# Substitutions in an antibody Fv against RNA polymerase subunit 8B

The target is subunit 8B of DNA-directed RNA polymerases II, IV and V from Solanaceae. The antibody covers a surface of strands that mix hydrophobic and charged side chains, together with an adjoining acidic loop and the edge of a short helix.

Target sequence: MDAFHFDEIIKVLKVDADGKKYDKVSRIEAESSDGATSFQLDIHSELYPMKRKELYRMVISTSLHMDGSAATSYPPEGKSLADKFEYIVHGLVYKVSMDGSGPDKKVVVYVSFGGLQLMLKSDPLKAQKFKLDQKLFLLLRKMVK

Starting Fv: VH: EVQLVESGGGLVQPKGSLKLSCAASGFDFDFFIMNWVRQAPGKGLEWVARIRKKSDGGVTYYADSVKDRFTISRDDSQSMLYLQMNNLKTEDTAMYYCVRFWSDYWGQGTSVTVSS VL: DIQMTQSPASLSASVGETVTITCRASGNINGDLAWFQQKQGKSPQLLVYNANSLDDGVPSRFSGSGSGTQYSLKINSLQPEDFGSYYCQHEGGYQWTFGGGTKLEIK

This is the structural model for those sequences.
Amino acid sequence: MDAFHFDEIIKVLKVDADGKKYDKVSRIEAESSDGATSFQLDIHSELYPMKRKELYRMVISTSLHMDGSAATSYPPEGKSLADKFEYIVHGLVYKVSMDGSGPDKKVVVYVSFGGLQLMLKSDPLKAQKFKLDQKLFLLLRKMVK
Amino acid sequence: EVQLVESGGGLVQPKGSLKLSCAASGFDFDFFIMNWVRQAPGKGLEWVARIRKKSDGGVTYYADSVKDRFTISRDDSQSMLYLQMNNLKTEDTAMYYCVRFWSDYWGQGTSVTVSS
Amino acid sequence: DIQMTQSPASLSASVGETVTITCRASGNINGDLAWFQQKQGKSPQLLVYNANSLDDGVPSRFSGSGSGTQYSLKINSLQPEDFGSYYCQHEGGYQWTFGGGTKLEIK
Repeated sequence: MDAFHFDEIIKVLKVDADGKKYDKVSRIEAESSDGATSFQLDIHSELYPMKRKELYRMVISTSLHMDGSAATSYPPEGKSLADKFEYIVHGLVYKVSMDGSGPDKKVVVYVSFGGLQLMLKSDPLKAQKFKLDQKLFLLLRKMVK
Repeated sequence: EVQLVESGGGLVQPKGSLKLSCAASGFDFDFFIMNWVRQAPGKGLEWVARIRKKSDGGVTYYADSVKDRFTISRDDSQSMLYLQMNNLKTEDTAMYYCVRFWSDYWGQGTSVTVSS
Repeated sequence: DIQMTQSPASLSASVGETVTITCRASGNINGDLAWFQQKQGKSPQLLVYNANSLDDGVPSRFSGSGSGTQYSLKINSLQPEDFGSYYCQHEGGYQWTFGGGTKLEIK
């Protein structure tokens, strides 16, 4: 999957842990079911409310093609990831850094979706496709537990 | 509903072998780290083994007490988790539980007794 | 590797009392700690994750707290169904480490 930078089941751990600072926006904290990734994400909570303990499939991709290809053409009608997901935002990677050193180091990826932030901390191999100035889609779908 | 159902336990002699199974349903099994945990009669909980999802290479980890004797594996097409136990010792006598990541769902366990 | 020391090993209490069980980690675990209840003959059930977050359906008389190396499970106004064994668990990067357990008995 050349275009897919992330495709995981995530669990919402906290919602607005430091209080709600933005009208109609919530900050969630979550982790993936494979233990490799934790993140903070700002969401349009009026449009897409997320609650503690809920599970979601989260995809981060450079393309909306459902097969994850980096194809140069737009996807055929009915073949878009947008058709399979409930919440979709488009943004830009504006920072990639390292946290820690040695075998325990993590890659920290920062993405802005029109001012709404993602800070994603992950094992280096899981985050290796993220690059500065990359344009990305973030897609969410709520999962049955 | 999420369910984890272990099977394959029983009575076995020392140095014998046994293969445990765990049938998973009600969740996307192939996205999860899966674990085995055991509990000797009247004792506490002991983590035994872990397997990562196959898209991450299916890497396995073992407690020192079982390393080189036990093998954890998974079949994502059938949503099955396995524990192959070789060269069994009396101290392997325990209830064995199948547990998904986050530890929020546990099976009912399958009993293994290693005795002459 | 992180080691978990749980105390007390056993505890006697009456219905209506408040009890506290503690776990000490051998190093900072940053709140990566869960609490479990196990009734006789049953599998463990998750009570608390991330040190202080109650799992679904857990009564509010249970609460988790702590940071760094010191963590506690508090049970207010004990009910008959609360008697059993309790375990803390640390989520390491690739393994789980359990405390030794606390058997909570009716006085």

Antibody residues are labelled heavy or light and numbered sequentially along each chain. Initially, the heavy chain surrounds the target loop at Ser33 and Asp34 and lies against the strand from Asp7 to Lys11, while the light chain meets target Lys53. All structures and effects here come from computed predictions and comparisons between them, and none is measured.

1. Changing heavy phenylalanine 32 to serine is predicted to be highly deleterious. The ring rests against target Ile9 and Ser33, and with serine the antibody has no reliable placement. A small polar side chain probably cannot replace that packing, and the starting design remains the current lead.

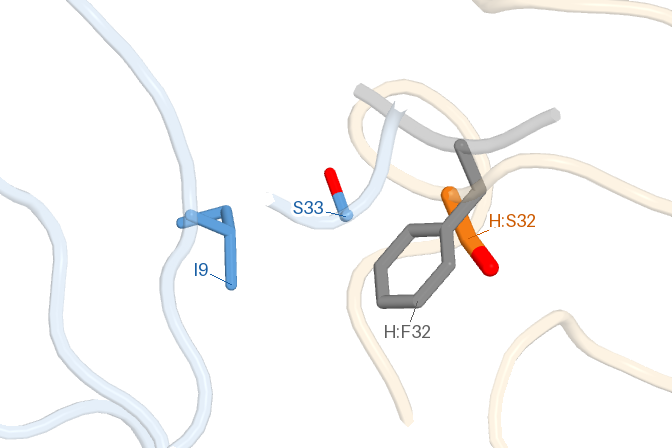
Heavy phenylalanine 32 to serine beside target Ile9 and Ser33, with the old side chain gray, the new one orange and target residues blue. Here and below, any dashes link polar atoms that lie close in one sampled model; a bond that most other predictions lack is treated as absent in the text.

2. This candidate changes heavy phenylalanine 32 to leucine and light aspartate 56 to glutamate, and is expected to be a much weaker binder. Light Asp56 forms salt bridges with target Lys53 and Lys145. Both substitutions keep their chemical class, suggesting that shape matters, but the modelled complex is too uncertain to assign blame.

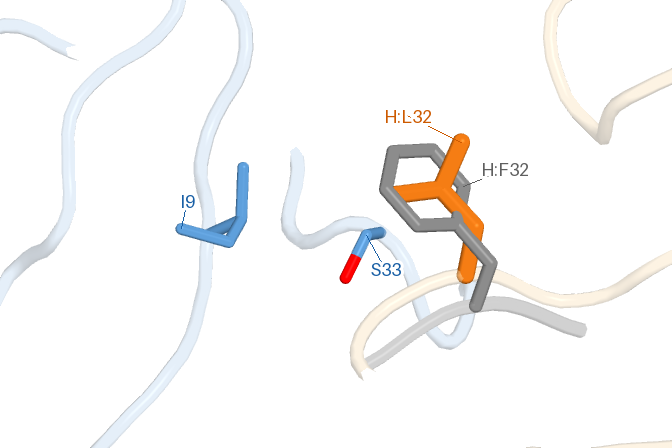
Heavy phenylalanine 32 to leucine, with target Ile9 and Ser33.

3. With heavy lysine 53 changed to arginine, the antibody is predicted to bind far more weakly. Arginine keeps the salt bridges to target Glu8 and Asp34 and stays near the like-charged Lys126. Heavy Asp56 stops packing against that lysine, but the contacts hardly explain so large a loss.

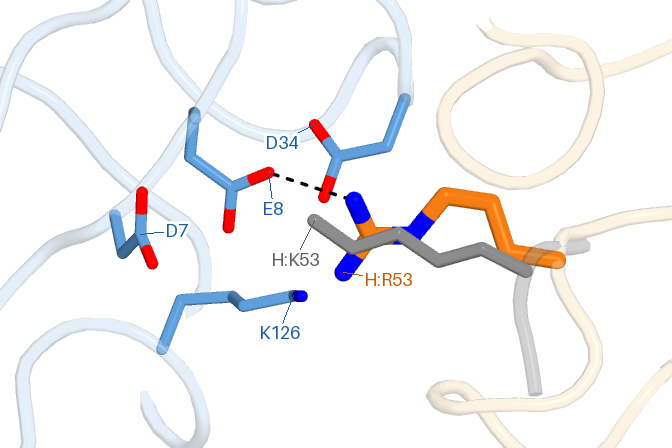
Heavy lysine 53 to arginine, with target Asp7, Glu8, Asp34 and Lys126.

4. Changing heavy aspartate 56 to tyrosine and light serine 53 to glycine is predicted to stabilize the complex. The aspartate pairs with target Lys126 but sits near the acidic Glu8 and Asp34. Tyrosine lies against target Ala36, Asp123 and Lys126 and hydrogen-bonds to Asp123, while light position 53 only grazes target Arg52 in either form. Less repulsion and more packing plausibly help, though neither substitution is tested alone. Both enter the current lead.

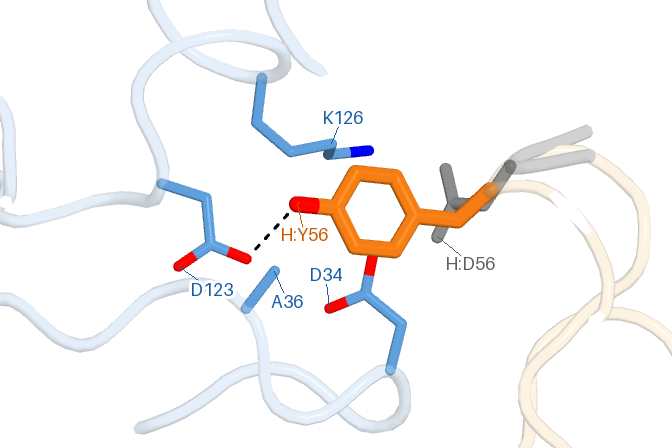
Heavy aspartate 56 to tyrosine, with target Asp34, Ala36, Asp123 and Lys126.

5. Heavy phenylalanine 31 to tyrosine, combined with heavy lysine 53 to arginine, is predicted to be neutral. Tyrosine keeps the packing along target Asp7, Glu8 and Ile9 and adds a hydrogen bond to Asp7. Arginine bonds to the backbone of target Asp7 but loses the salt bridge to Asp34. These effects may cancel, and neither substitution is kept.

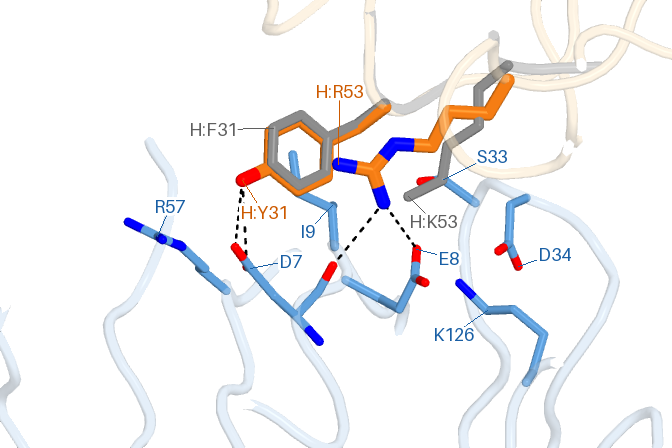
Heavy phenylalanine 31 to tyrosine and lysine 53 to arginine, with target residues including Asp7, Glu8, Ile9 and Asp34.

6. Changing heavy tryptophan 102 to glutamate and light aspartate 55 to glutamine is predicted to destabilize the complex severely. The tryptophan spans target Ile10, Lys11, Glu31, Ser32, Ser33 and Leu55, and the aspartate pairs with target Lys53. No dependable arrangement emerges afterwards. Trading a broad ring for a negative charge beside target Glu31 is a likely cause, although the lost salt bridge may contribute.

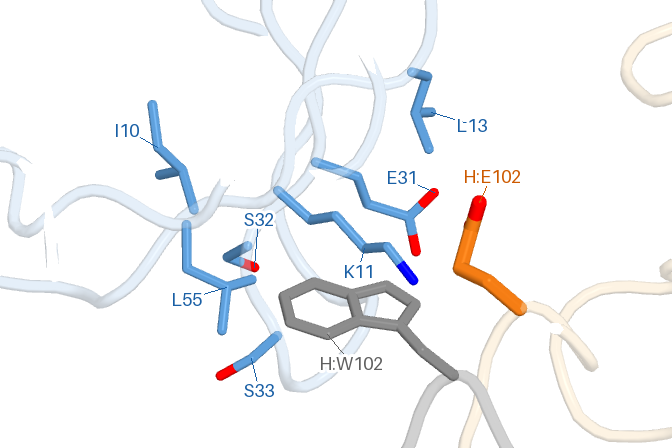
Heavy tryptophan 102 to glutamate, with target residues including Ile10, Lys11, Glu31 and Leu55.

7. A much weaker binder is expected from changing heavy phenylalanine 101 to tryptophan. Both rings contact target Ser33 and Gly35. Tryptophan adds a hydrogen bond to the backbone of target Ser32, and heavy Asp104 gains a salt bridge to target Lys11. These gains leave the result unexplained, though the larger ring may fit poorly against the loop.

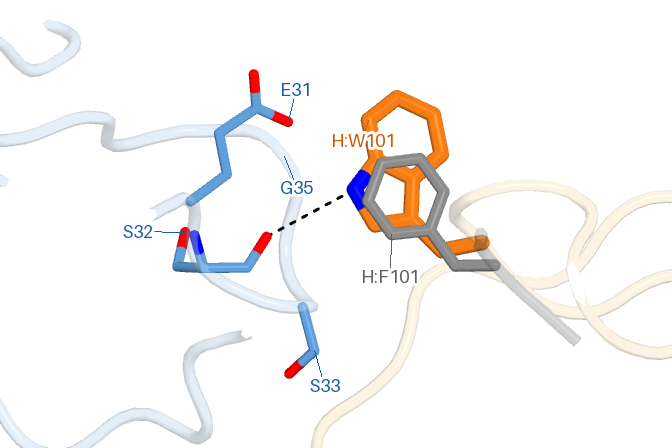
Heavy phenylalanine 101 to tryptophan, with target Glu31, Ser32, Ser33 and Gly35.

8. Heavy arginine 100 to leucine is predicted to be strongly deleterious. The arginine only brushes target Leu55 and Lys145, yet the candidate cannot be placed with confidence. Its role may be indirect, perhaps supporting the shape of CDR-H3.

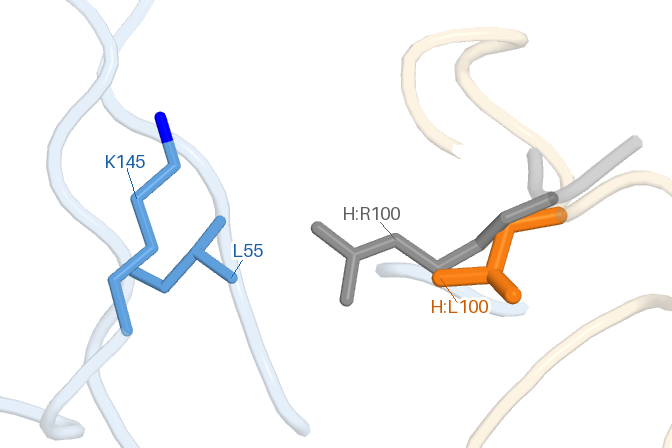
Heavy arginine 100 to leucine, with target Leu55 and Lys145.

9. The candidate changing heavy phenylalanine 101 to valine and light aspartate 55 to glutamate is predicted to bind much more weakly. Valine touches target Ser33 but no longer Gly35, and glutamate gives up the salt bridge to target Lys53. Heavy Asp28 and Trp102 also lose contact with target Ile9 and Ile10, respectively. Either substitution could be responsible.

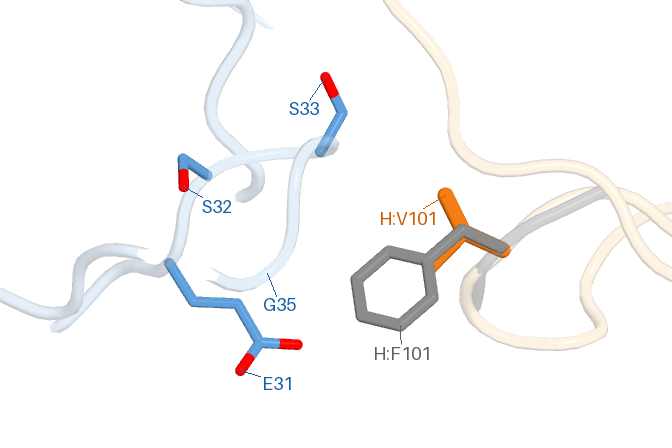
Heavy phenylalanine 101 to valine, with target Glu31, Ser32, Ser33 and Gly35.

10. Together, heavy tyrosine 56 to glutamate and heavy arginine 100 to methionine are predicted to destabilize the complex greatly. No trustworthy structure results. Glutamate would return a negative charge to the vicinity of target Asp34 and Asp123, but removing the arginine could also account for the loss.

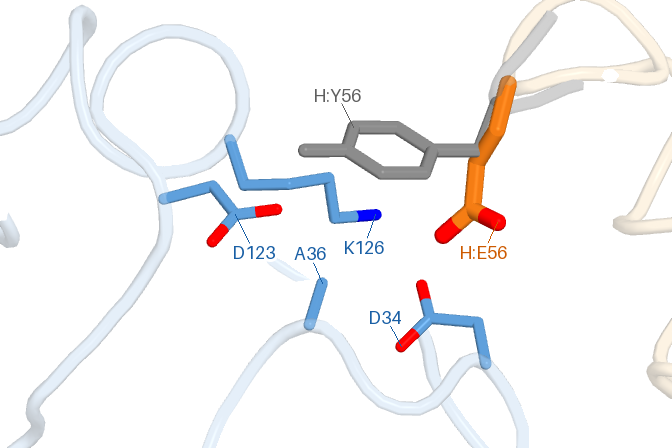
Heavy tyrosine 56 to glutamate, overlaid on the earlier design's pose, with target Asp34, Ala36, Asp123 and Lys126.

11. When heavy isoleucine 33 changes to serine, the antibody is predicted to bind more tightly. Serine preserves the backbone hydrogen bond with target Ser33 and adds hydrogen bonds to both the backbone and side chain of target Asp34. A small hydroxyl group appears to suit this polar loop better than a hydrocarbon branch. This candidate becomes the current lead.

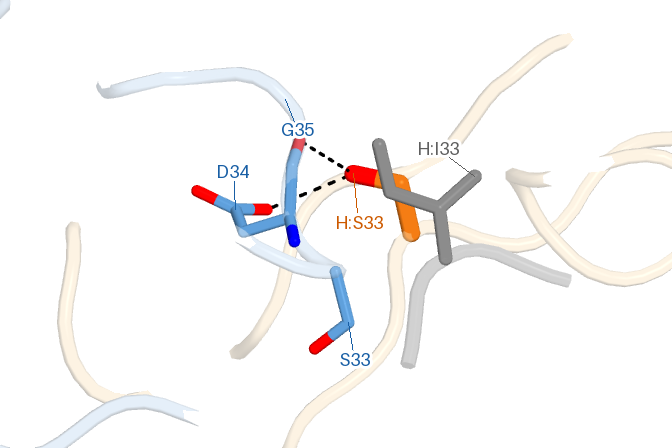
Heavy isoleucine 33 to serine, with target Ser33, Asp34 and Gly35.

12. Pairing heavy phenylalanine 101 to valine with light glycine 93 to leucine is predicted to be beneficial. Valine again touches only target Ser33. Where glycine has no lasting contact, leucine nestles against target Ala36, Asp104, Lys106 and Asp123, and heavy Tyr56 gains a hydrogen bond to target Lys126. The leucine's new patch may drive the gain, but it is not tested alone. Both substitutions join the current lead.

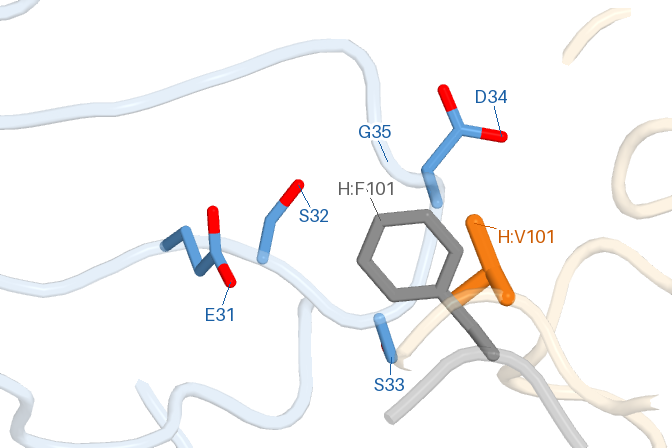
Heavy phenylalanine 101 to valine, with target Glu31 through Gly35.

13. Changing heavy phenylalanine 32 to leucine and light aspartate 55 to asparagine is expected to give a far weaker binder. In the current lead, the ring meets target Ser33 and the aspartate scarcely reaches target Lys53. As with the earlier replacements of this ring, no convincing complex is predicted, which implicates it without clearing the asparagine.

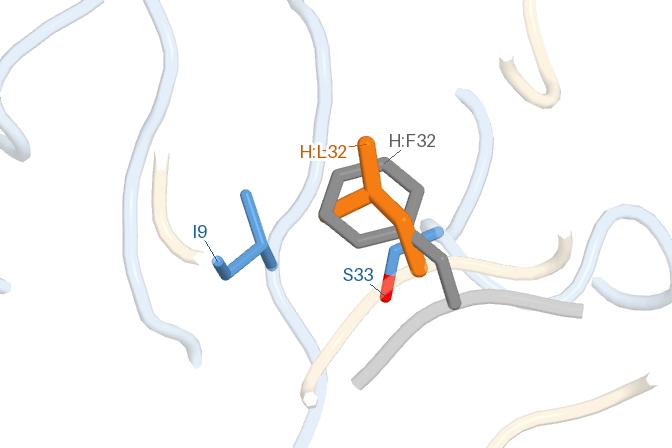
Heavy phenylalanine 32 to leucine, with target Ile9 and Ser33.

14. Heavy lysine 53 to tyrosine, with heavy tyrosine 56 to glutamate, is predicted to be very deleterious. The new tyrosine trades a hydrogen bond to the backbone of target Asp7 for one to Glu8, and lies against target Glu8, Ser33 and Asp34. Glutamate loses the old ring's contacts with target Glu8, Asp34 and Lys126, possibly because the two acids repel it. Neither substitution is kept.

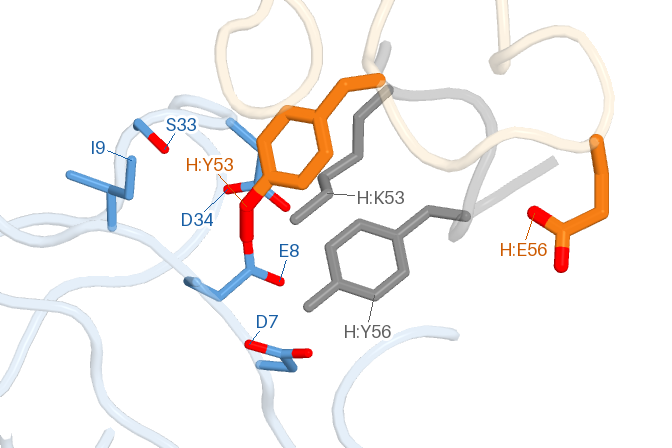
Heavy tyrosine 56 to glutamate and lysine 53 to tyrosine, with the old binder overlaid on the new pose beside target Asp7, Glu8, Ile9, Ser33 and Asp34.

The best design is candidate 12, which is predicted to bind far more tightly than the start. It carries heavy Ser33, Tyr56 and Val101 with light Gly53 and Leu93.

Final Fv: VH: EVQLVESGGGLVQPKGSLKLSCAASGFDFDFFSMNWVRQAPGKGLEWVARIRKKSYGGVTYYADSVKDRFTISRDDSQSMLYLQMNNLKTEDTAMYYCVRVWSDYWGQGTSVTVSS VL: DIQMTQSPASLSASVGETVTITCRASGNINGDLAWFQQKQGKSPQLLVYNANGLDDGVPSRFSGSGSGTQYSLKINSLQPEDFGSYYCQHEGLYQWTFGGGTKLEIK

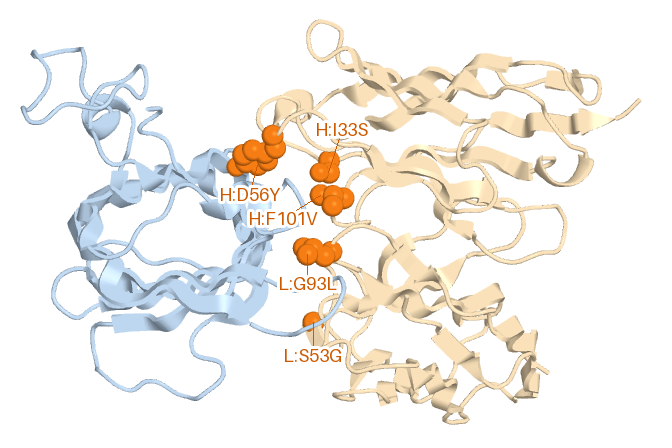
The final complex, with the target pale blue, the antibody pale orange and side chains that differ from the start as orange spheres.

Against this target, the predictions favor aromatic rings at heavy positions 31, 32 and 102, covering the strands and target Ser33, and a small hydrogen-bonding residue at heavy 33 facing target Asp34. They also favor an uncharged aromatic at heavy 56 and leucine at light 93, though both rest on paired substitutions. Heavy Lys53 and Arg100 are best retained, as, less certainly, are light Asp55 and Asp56. Heavy 101 accepts phenylalanine, or valine in some combinations. The predictions argue against tryptophan there and against acidic side chains at heavy 56 or 102, where the target presents acids of its own.